The target is a type II toxin-antitoxin system PemK/MazF family toxin from Cetobacterium sp.

Target sequence: MPMLKGEVWLAEFPFEEDPNQSKIRPVVILDNGNLEHLKVLSVKITSKFARDEYDVPLLYWQQAKLRFPSIARTSKFMYLPKSVFKYRLGDLHDDDMKLLETKFMEFIMNSNK

Starting binder sequence: KKKKKKKKFEKALEEILKGLSEEELDRLMDYIFDLILRLLRKMQEPDGSDTGKEFEILKFLMSIYMTVGKIYYKRRKEKEKRKRRQ

Predicted starting complex, target first:
């Protein structure tokens, strides 16, 4: 099954301010929908500094083949069509992925207050 | 009465979870995570779901996930301490 959870890809990710425009950036896959869906749940990766507690520093960013020290911004998740995924970089280290999943759940839980 | 029953349930769950290995806790978290994500996808469909009951199930699953996660990370923290002493 291609495009598995934990894979890091370069993908077209829409701008928050103007969703009609997008930029190629690294993302990590949270859920591929078991090929039952056309869209893949992904989390934005950025080399900018962390803003809040839902930004996860990727301790093993080099193993994931990222060019710069990076964070996963779990508050910036999106269901993206498979067609926007352009190039597979690698996989997140298991420890980074587990923390990412946990922070994603914290974000979702707190957002539904 | 609701609050007291929920706290009693969480304590009982924690006691059961203490009997699981780190690997078992990890697999349990993965399983619950997938269930939550499947439910989230279903709730985003515009024409099919009773979101009131699904939302209550979601909150329950999230609370379970967080409880398991708390124990998982506590176990890893204690493991890290032992490695440093050796």
């Amino acid at each position: 099954m291609p495009m598995l959870k934990g894979e890091v890809w370069l993908a077209e990710f829409p701008f928050e301010e103007d969703p009609n425009q997008s930029k190629i950036r690294p993302v990590v896959i949270l859920d591929n929908g078991n090929l039952e869906h056309l869209k893949v749940l992904s989390v934005k990766i950025t080399s900018k500094f962390a803003r809040d507690e839902y930004d996860v520093p990727l301790l093993y960013w080099q193993q994931a083949k990222l060019r710069f020290p990076s964070i996963a911004r779990t508050s910036k998740f999106m269901y993206l069509p498979k067609s926007v995924f352009k190039y597979r970089l690698g996989d997140l280290h298991d420890d980074d992925m587990k923390l990412l999943e946990t922070k994603f759940m914290e974000f979702i839980m707190n957002s539904n207050k | 009465k609701k609050k007291k029953k929920k706290k009693k349930f969480e304590k009982a769950l924690e006691e059961i979870l203490k009997g699981l290995s780190e690997e078992e806790l990890d697999r349990l978290m993965d399983y619950i995570f997938d269930l939550i994500l499947r439910l989230l996808r279903k709730m985003q469909e515009p024409d099919g779901s009773d979101t009131g009951k699904e939302f209550e199930i979601l909150k329950f699953l999230m609370s379970i996930y967080m409880t398991v996660g708390k124990i998982y990370y506590k176990r890893r923290k204690e493991k890290e301490k032992r490695k440093r002493r050796q």

Every structure and outcome here is a computational prediction, and none is a laboratory measurement.

The first step pairs F55Y with R76H, and predicted affinity falls sharply. In the starting design, binder F55 rests against target N112 and binder R76 forms a salt bridge with target D95. Histidine is shorter and mostly uncharged, so it may not sustain that bridge. However, the variant has no reliable binding pose, and neither swap can be singled out.

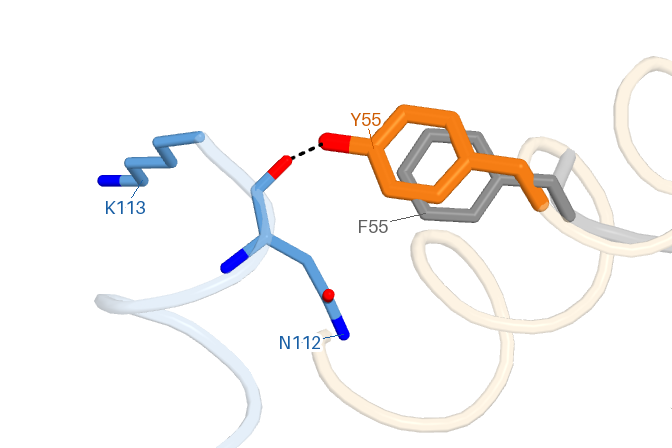
F55Y beside target N112 and K113, with the old side chain gray, the new one orange and target residues blue. Each close-up shows one of several predicted models, with close polar atoms joined by dashes; the discussion ignores those that don't recur across predictions.

M62Y with S63E is predicted to be deleterious. Binder M62 lies against M105, I108 and M109 on a target helix, and the bulkier tyrosine keeps only the two methionines. S63 grazes target M109, while E63 finds no lasting partner. Some packing appears elsewhere, but binder Y73 loses its contacts with target L99 and T102, suggesting a shifted fit.

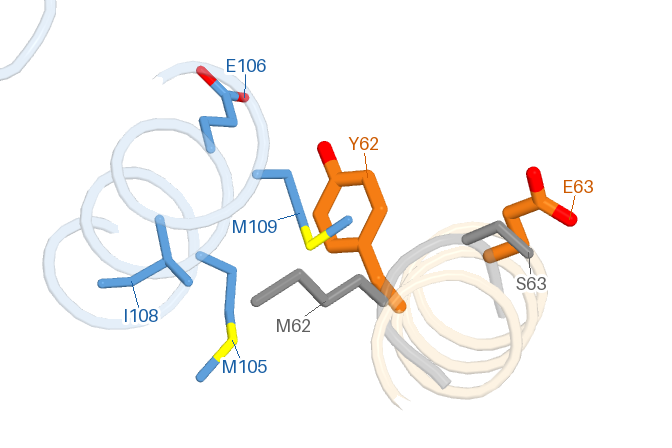
M62Y and S63E with target M105, E106, I108 and M109.

Combining D26E and F55N is predicted to be neutral, so the starting design remains the working design. Binder D26 trades its salt bridge to target K98 for simple packing, and the smaller N55 only brushes target N112. Neither original contact appears essential.

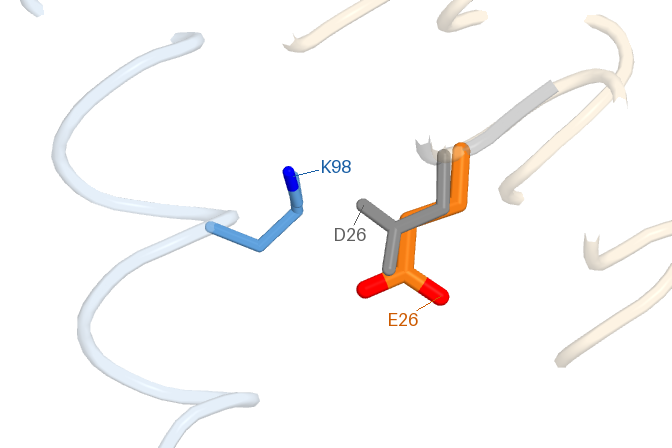
D26E beside target K98.

With D26F and F33P, predicted affinity decreases steeply, and no dependable pose emerges. The first swap removes the charge that pairs with target K98. The second removes a ring lying against target E101, F104 and M105, and puts proline inside the binder's second helix. Disruption of that helix is plausible, though the swaps are not tested separately.

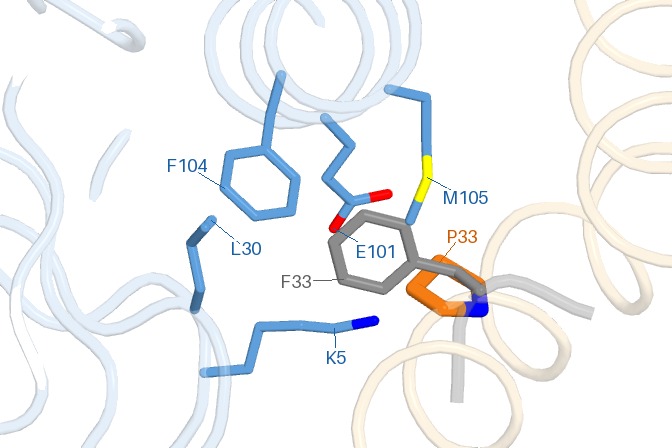
F33P, with the variant laid onto the earlier design's pose, near target K5, L30, E101, F104 and M105.

R41N, made alone, is predicted to be strongly deleterious. From the second helix, binder R41 forms a salt bridge with target D31, hydrogen bonds to the backbone of target D31 and K39, and packs against target H37 and Y79. Asparagine hydrogen bonds to D31 and Y79, but apparently lacks the reach and charge to replace that network.

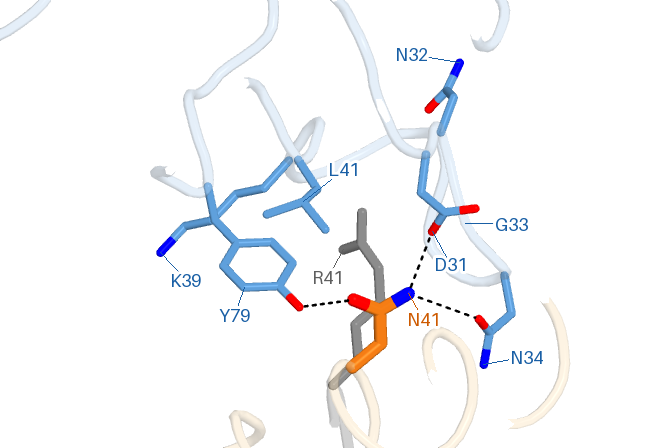
R41N among target D31, N32, G33, N34, K39, L41 and Y79.

The next step is M62L, and predicted affinity rises substantially. This position on the binder's third helix touches target M105, I108 and M109 both before and after. Nearby, binder L37 gains target M105 while binder F33 loses target F104. These contacts do not explain so large a gain, though a less flexible leucine may fit the hydrophobic patch more snugly. M62L enters the working design.

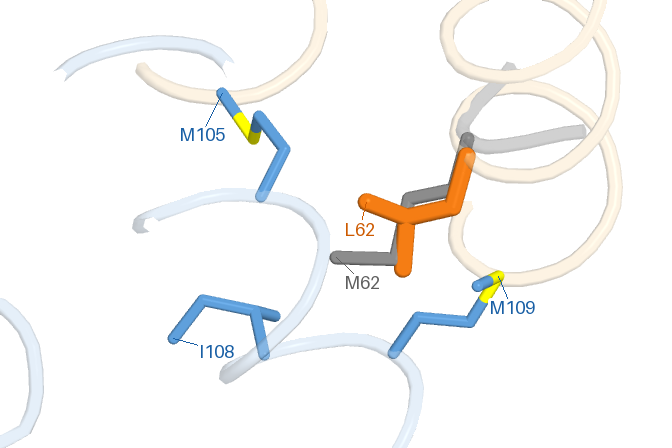
M62L against target M105, I108 and M109.

L40Y together with L62I brings a large decrease in predicted affinity. Binder L40 only skims target Y79, F104 and I108, whereas tyrosine presses against target F77 and I108. I62 keeps the same three partners as leucine, but binder R41 loses both hydrogen bonds to the target backbone. The larger ring or isoleucine's branching near the backbone could be displacing the binder.

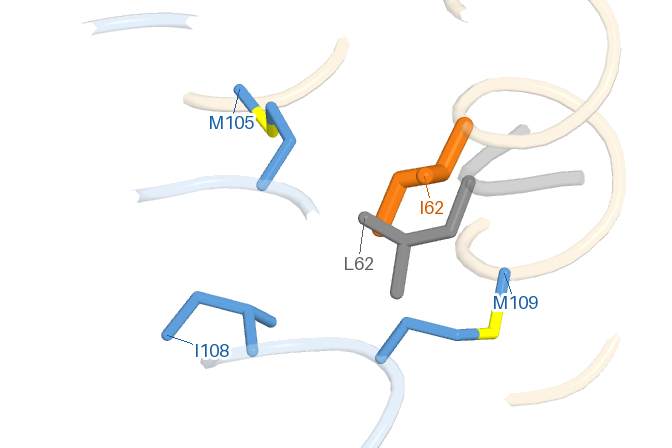
L62I with target M105, I108 and M109.

Predicted affinity falls when L37I is paired with R41I. Binder I37 keeps contact with target L41, F104 and M105 but loses target D31. Binder I41 retains only packing against target Y79, giving up arginine's salt bridge and hydrogen bonds. That polar loss is the likelier cause, given the result for R41N.

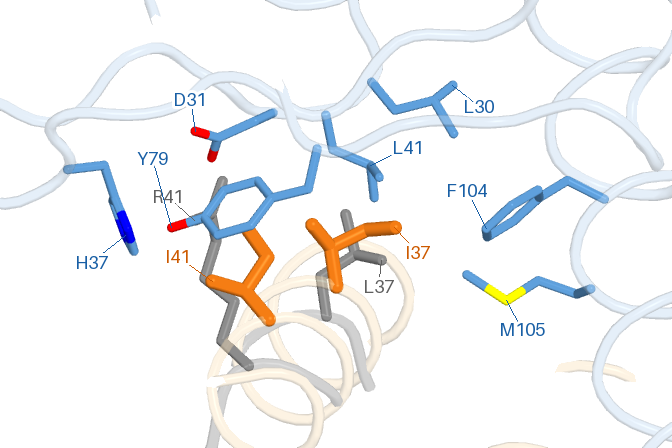
L37I and R41I with target L30, D31, H37, L41, Y79, F104 and M105.

R41D plus L62I is predicted to be highly deleterious. Binder D41 hydrogen bonds to target H37 and touches target Y79, but it places a negative charge near target D31, where arginine supplies a positive one. I62 again keeps leucine's partners. Charge reversal is a reasonable explanation, although L62I has now appeared in two sharply declining pairs and may contribute.

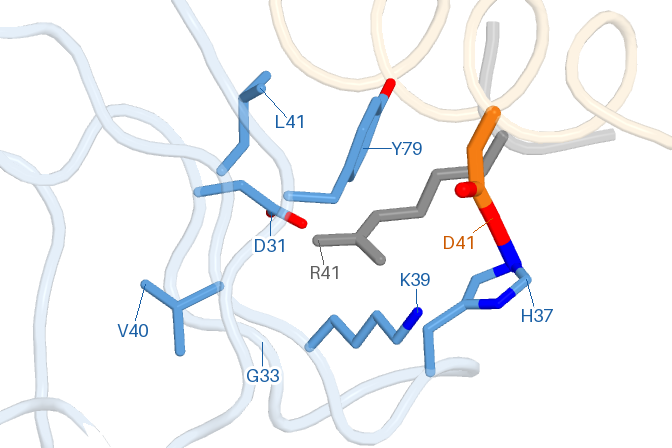
R41D among target D31, G33, H37, K39, V40, L41 and Y79.

R76K leaves predicted affinity about level and is not carried forward. Lysine preserves the salt bridge from the binder's third helix to target D95, so either long, positive side chain seems adequate here.

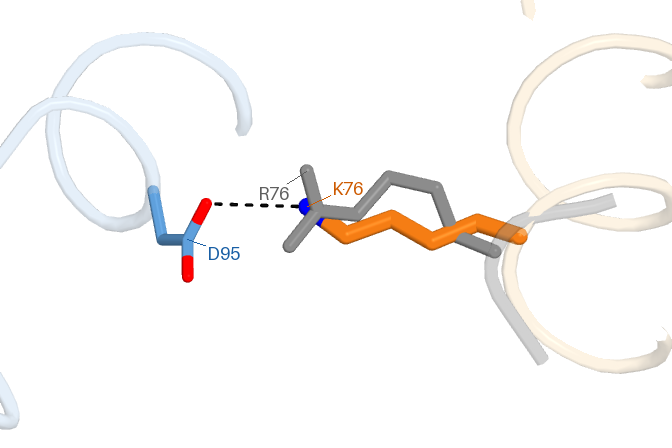
R76K beside target D95.

The pairing of L37I with F55L is predicted to be beneficial. Binder I37 holds on to target D31 and M105 but gives up target L41 and F104, while L55 touches target N112 as phenylalanine does. Binder L40 now settles against target F104 and I108, so the gain may reflect repacking along that hydrophobic face. Neither swap is isolated, and both join M62L in the working design.

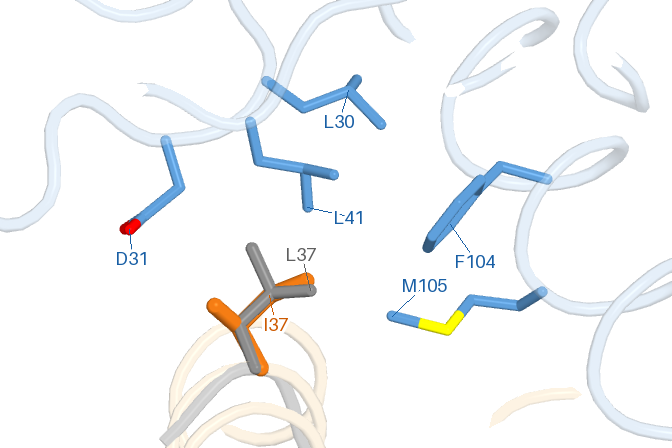
L37I near target L30, D31, L41, F104 and M105.

For M66L with Y73F, the predicted effect is neutral. Binder L66 keeps target E106 and M109 and adds M105. Binder F73, lacking tyrosine's hydroxyl, loses the hydrogen bond to the backbone of target L99, but still packs against L99 and T102 and also reaches K98. Extra packing may offset the lost bond. The working design is unchanged.

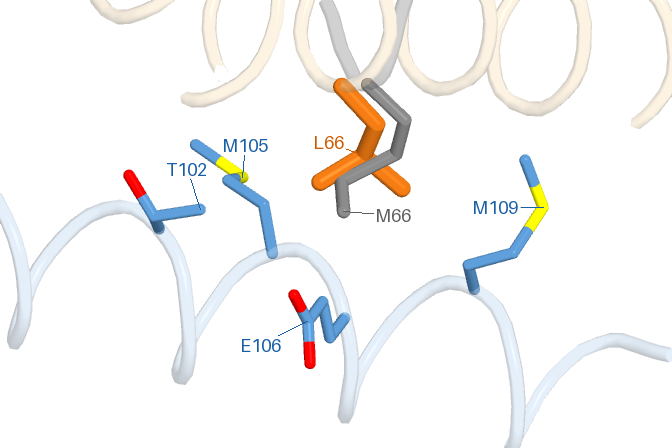
M66L with target T102, M105, E106 and M109.

Q44L lowers predicted affinity. Binder Q44 lies against target Y79, which leucine hardly reaches. Binder L40 also loses its packing on target F104 and I108, and binder R41 loses its hydrogen bond to the backbone of target D31. The longer, polar glutamine may help seat this stretch of helix.

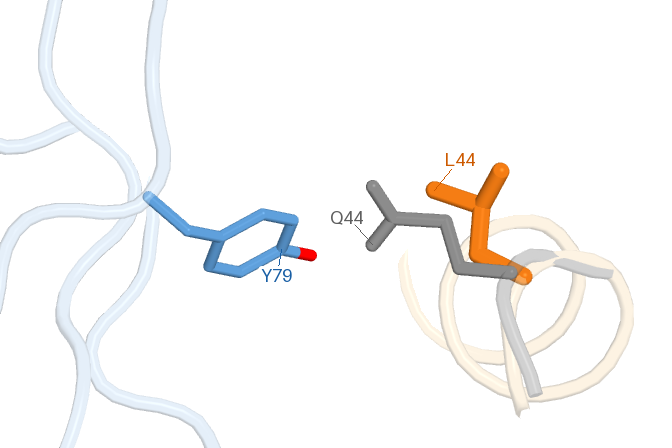
Q44L beside target Y79.

After L40M, predicted affinity holds roughly steady. Methionine covers target F104 and I108 just as leucine does, suggesting that either aliphatic side chain suits this spot. The working design keeps L40.

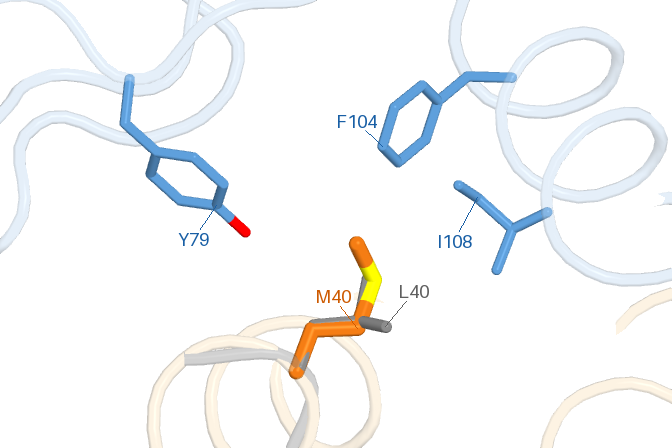
L40M with target Y79, F104 and I108.

R41S and Y65S together cause a steep fall in predicted affinity, and the binder has no trustworthy pose. Serine is probably too short to replace either arginine's network around target D31 or binder Y65's packing against target T102 and M105. The share of each loss is unknown.

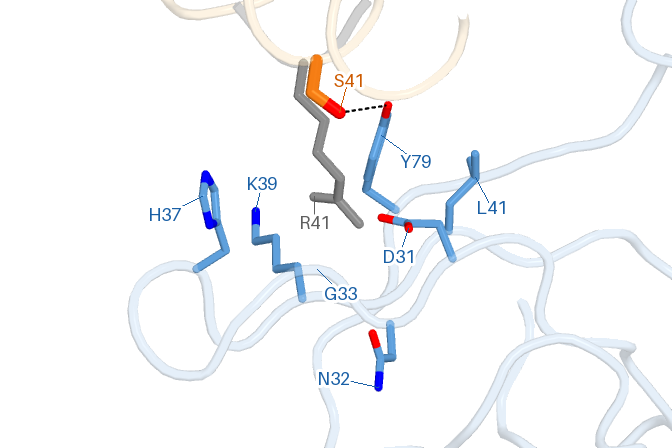
R41S near target D31, N32, G33, H37, K39, L41 and Y79.

R41K is predicted to be deleterious. Lysine keeps the salt bridge to target D31, the hydrogen bond to the backbone of target K39, and packing against target H37 and Y79. It loses the hydrogen bond to D31's backbone. Charge alone therefore seems insufficient, perhaps because arginine's broad guanidinium group can serve more acceptors at once.

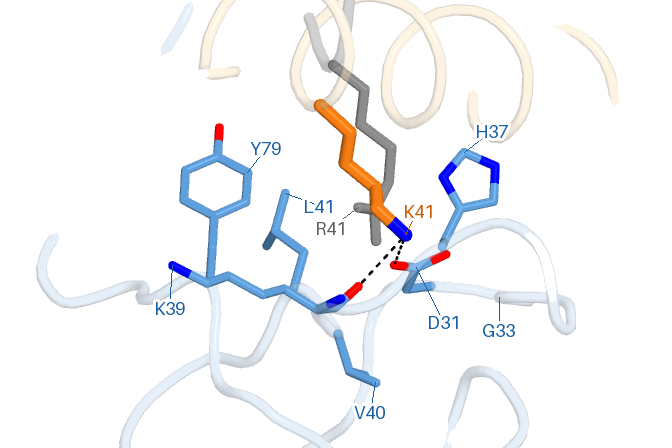
R41K among target D31, G33, H37, K39, V40, L41 and Y79.

The best design overall carries L37I, F55L and M62L. It has a confidently modelled interface and a much higher predicted affinity than the starting design.

Final binder sequence: KKKKKKKKFEKALEEILKGLSEEELDRLMDYIFDLIIRLLRKMQEPDGSDTGKELEILKFLLSIYMTVGKIYYKRRKEKEKRKRRQ

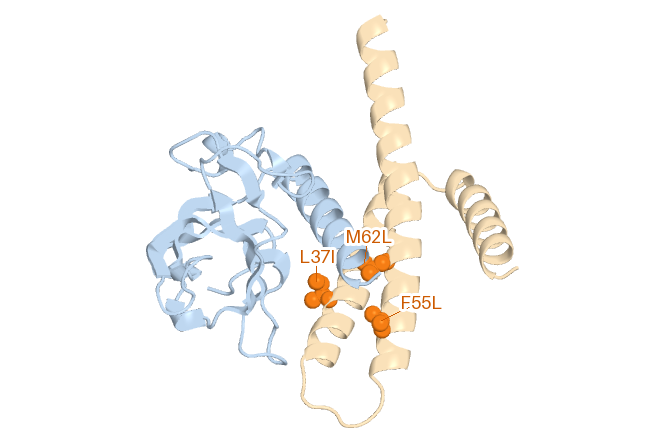
The final complex, with the target pale blue, the binder pale orange and side chains that differ from the start as orange spheres.

Against this target, the predictions favor hydrophobic packing along target F104, M105, I108 and M109, with polar anchors alongside. Leucine is the preferred residue tried at binder position 62, supported by F33, I36, I37, L40, Y65 and M66. Position 40 accepts leucine or methionine, and I37 and L55 are favored as a pair.

The clearest polar preference is arginine at binder position 41, facing target D31 and the backbone of K39. Every variant replacing it has lower predicted affinity, even with lysine. Glutamine is preferred to leucine at binder position 44, beside target Y79. Binder position 76 accepts arginine or lysine opposite target D95, while binder D26 and D30 complement target K98, although D26's salt bridge appears dispensable.

The predictions argue against replacing binder R41 or making Q44 a leucine. They also suggest avoiding proline at binder position 33, tyrosine at 40, 55 or 62, isoleucine at 62, serine at 65 and histidine at 76, though the evidence against each of these comes only from paired swaps.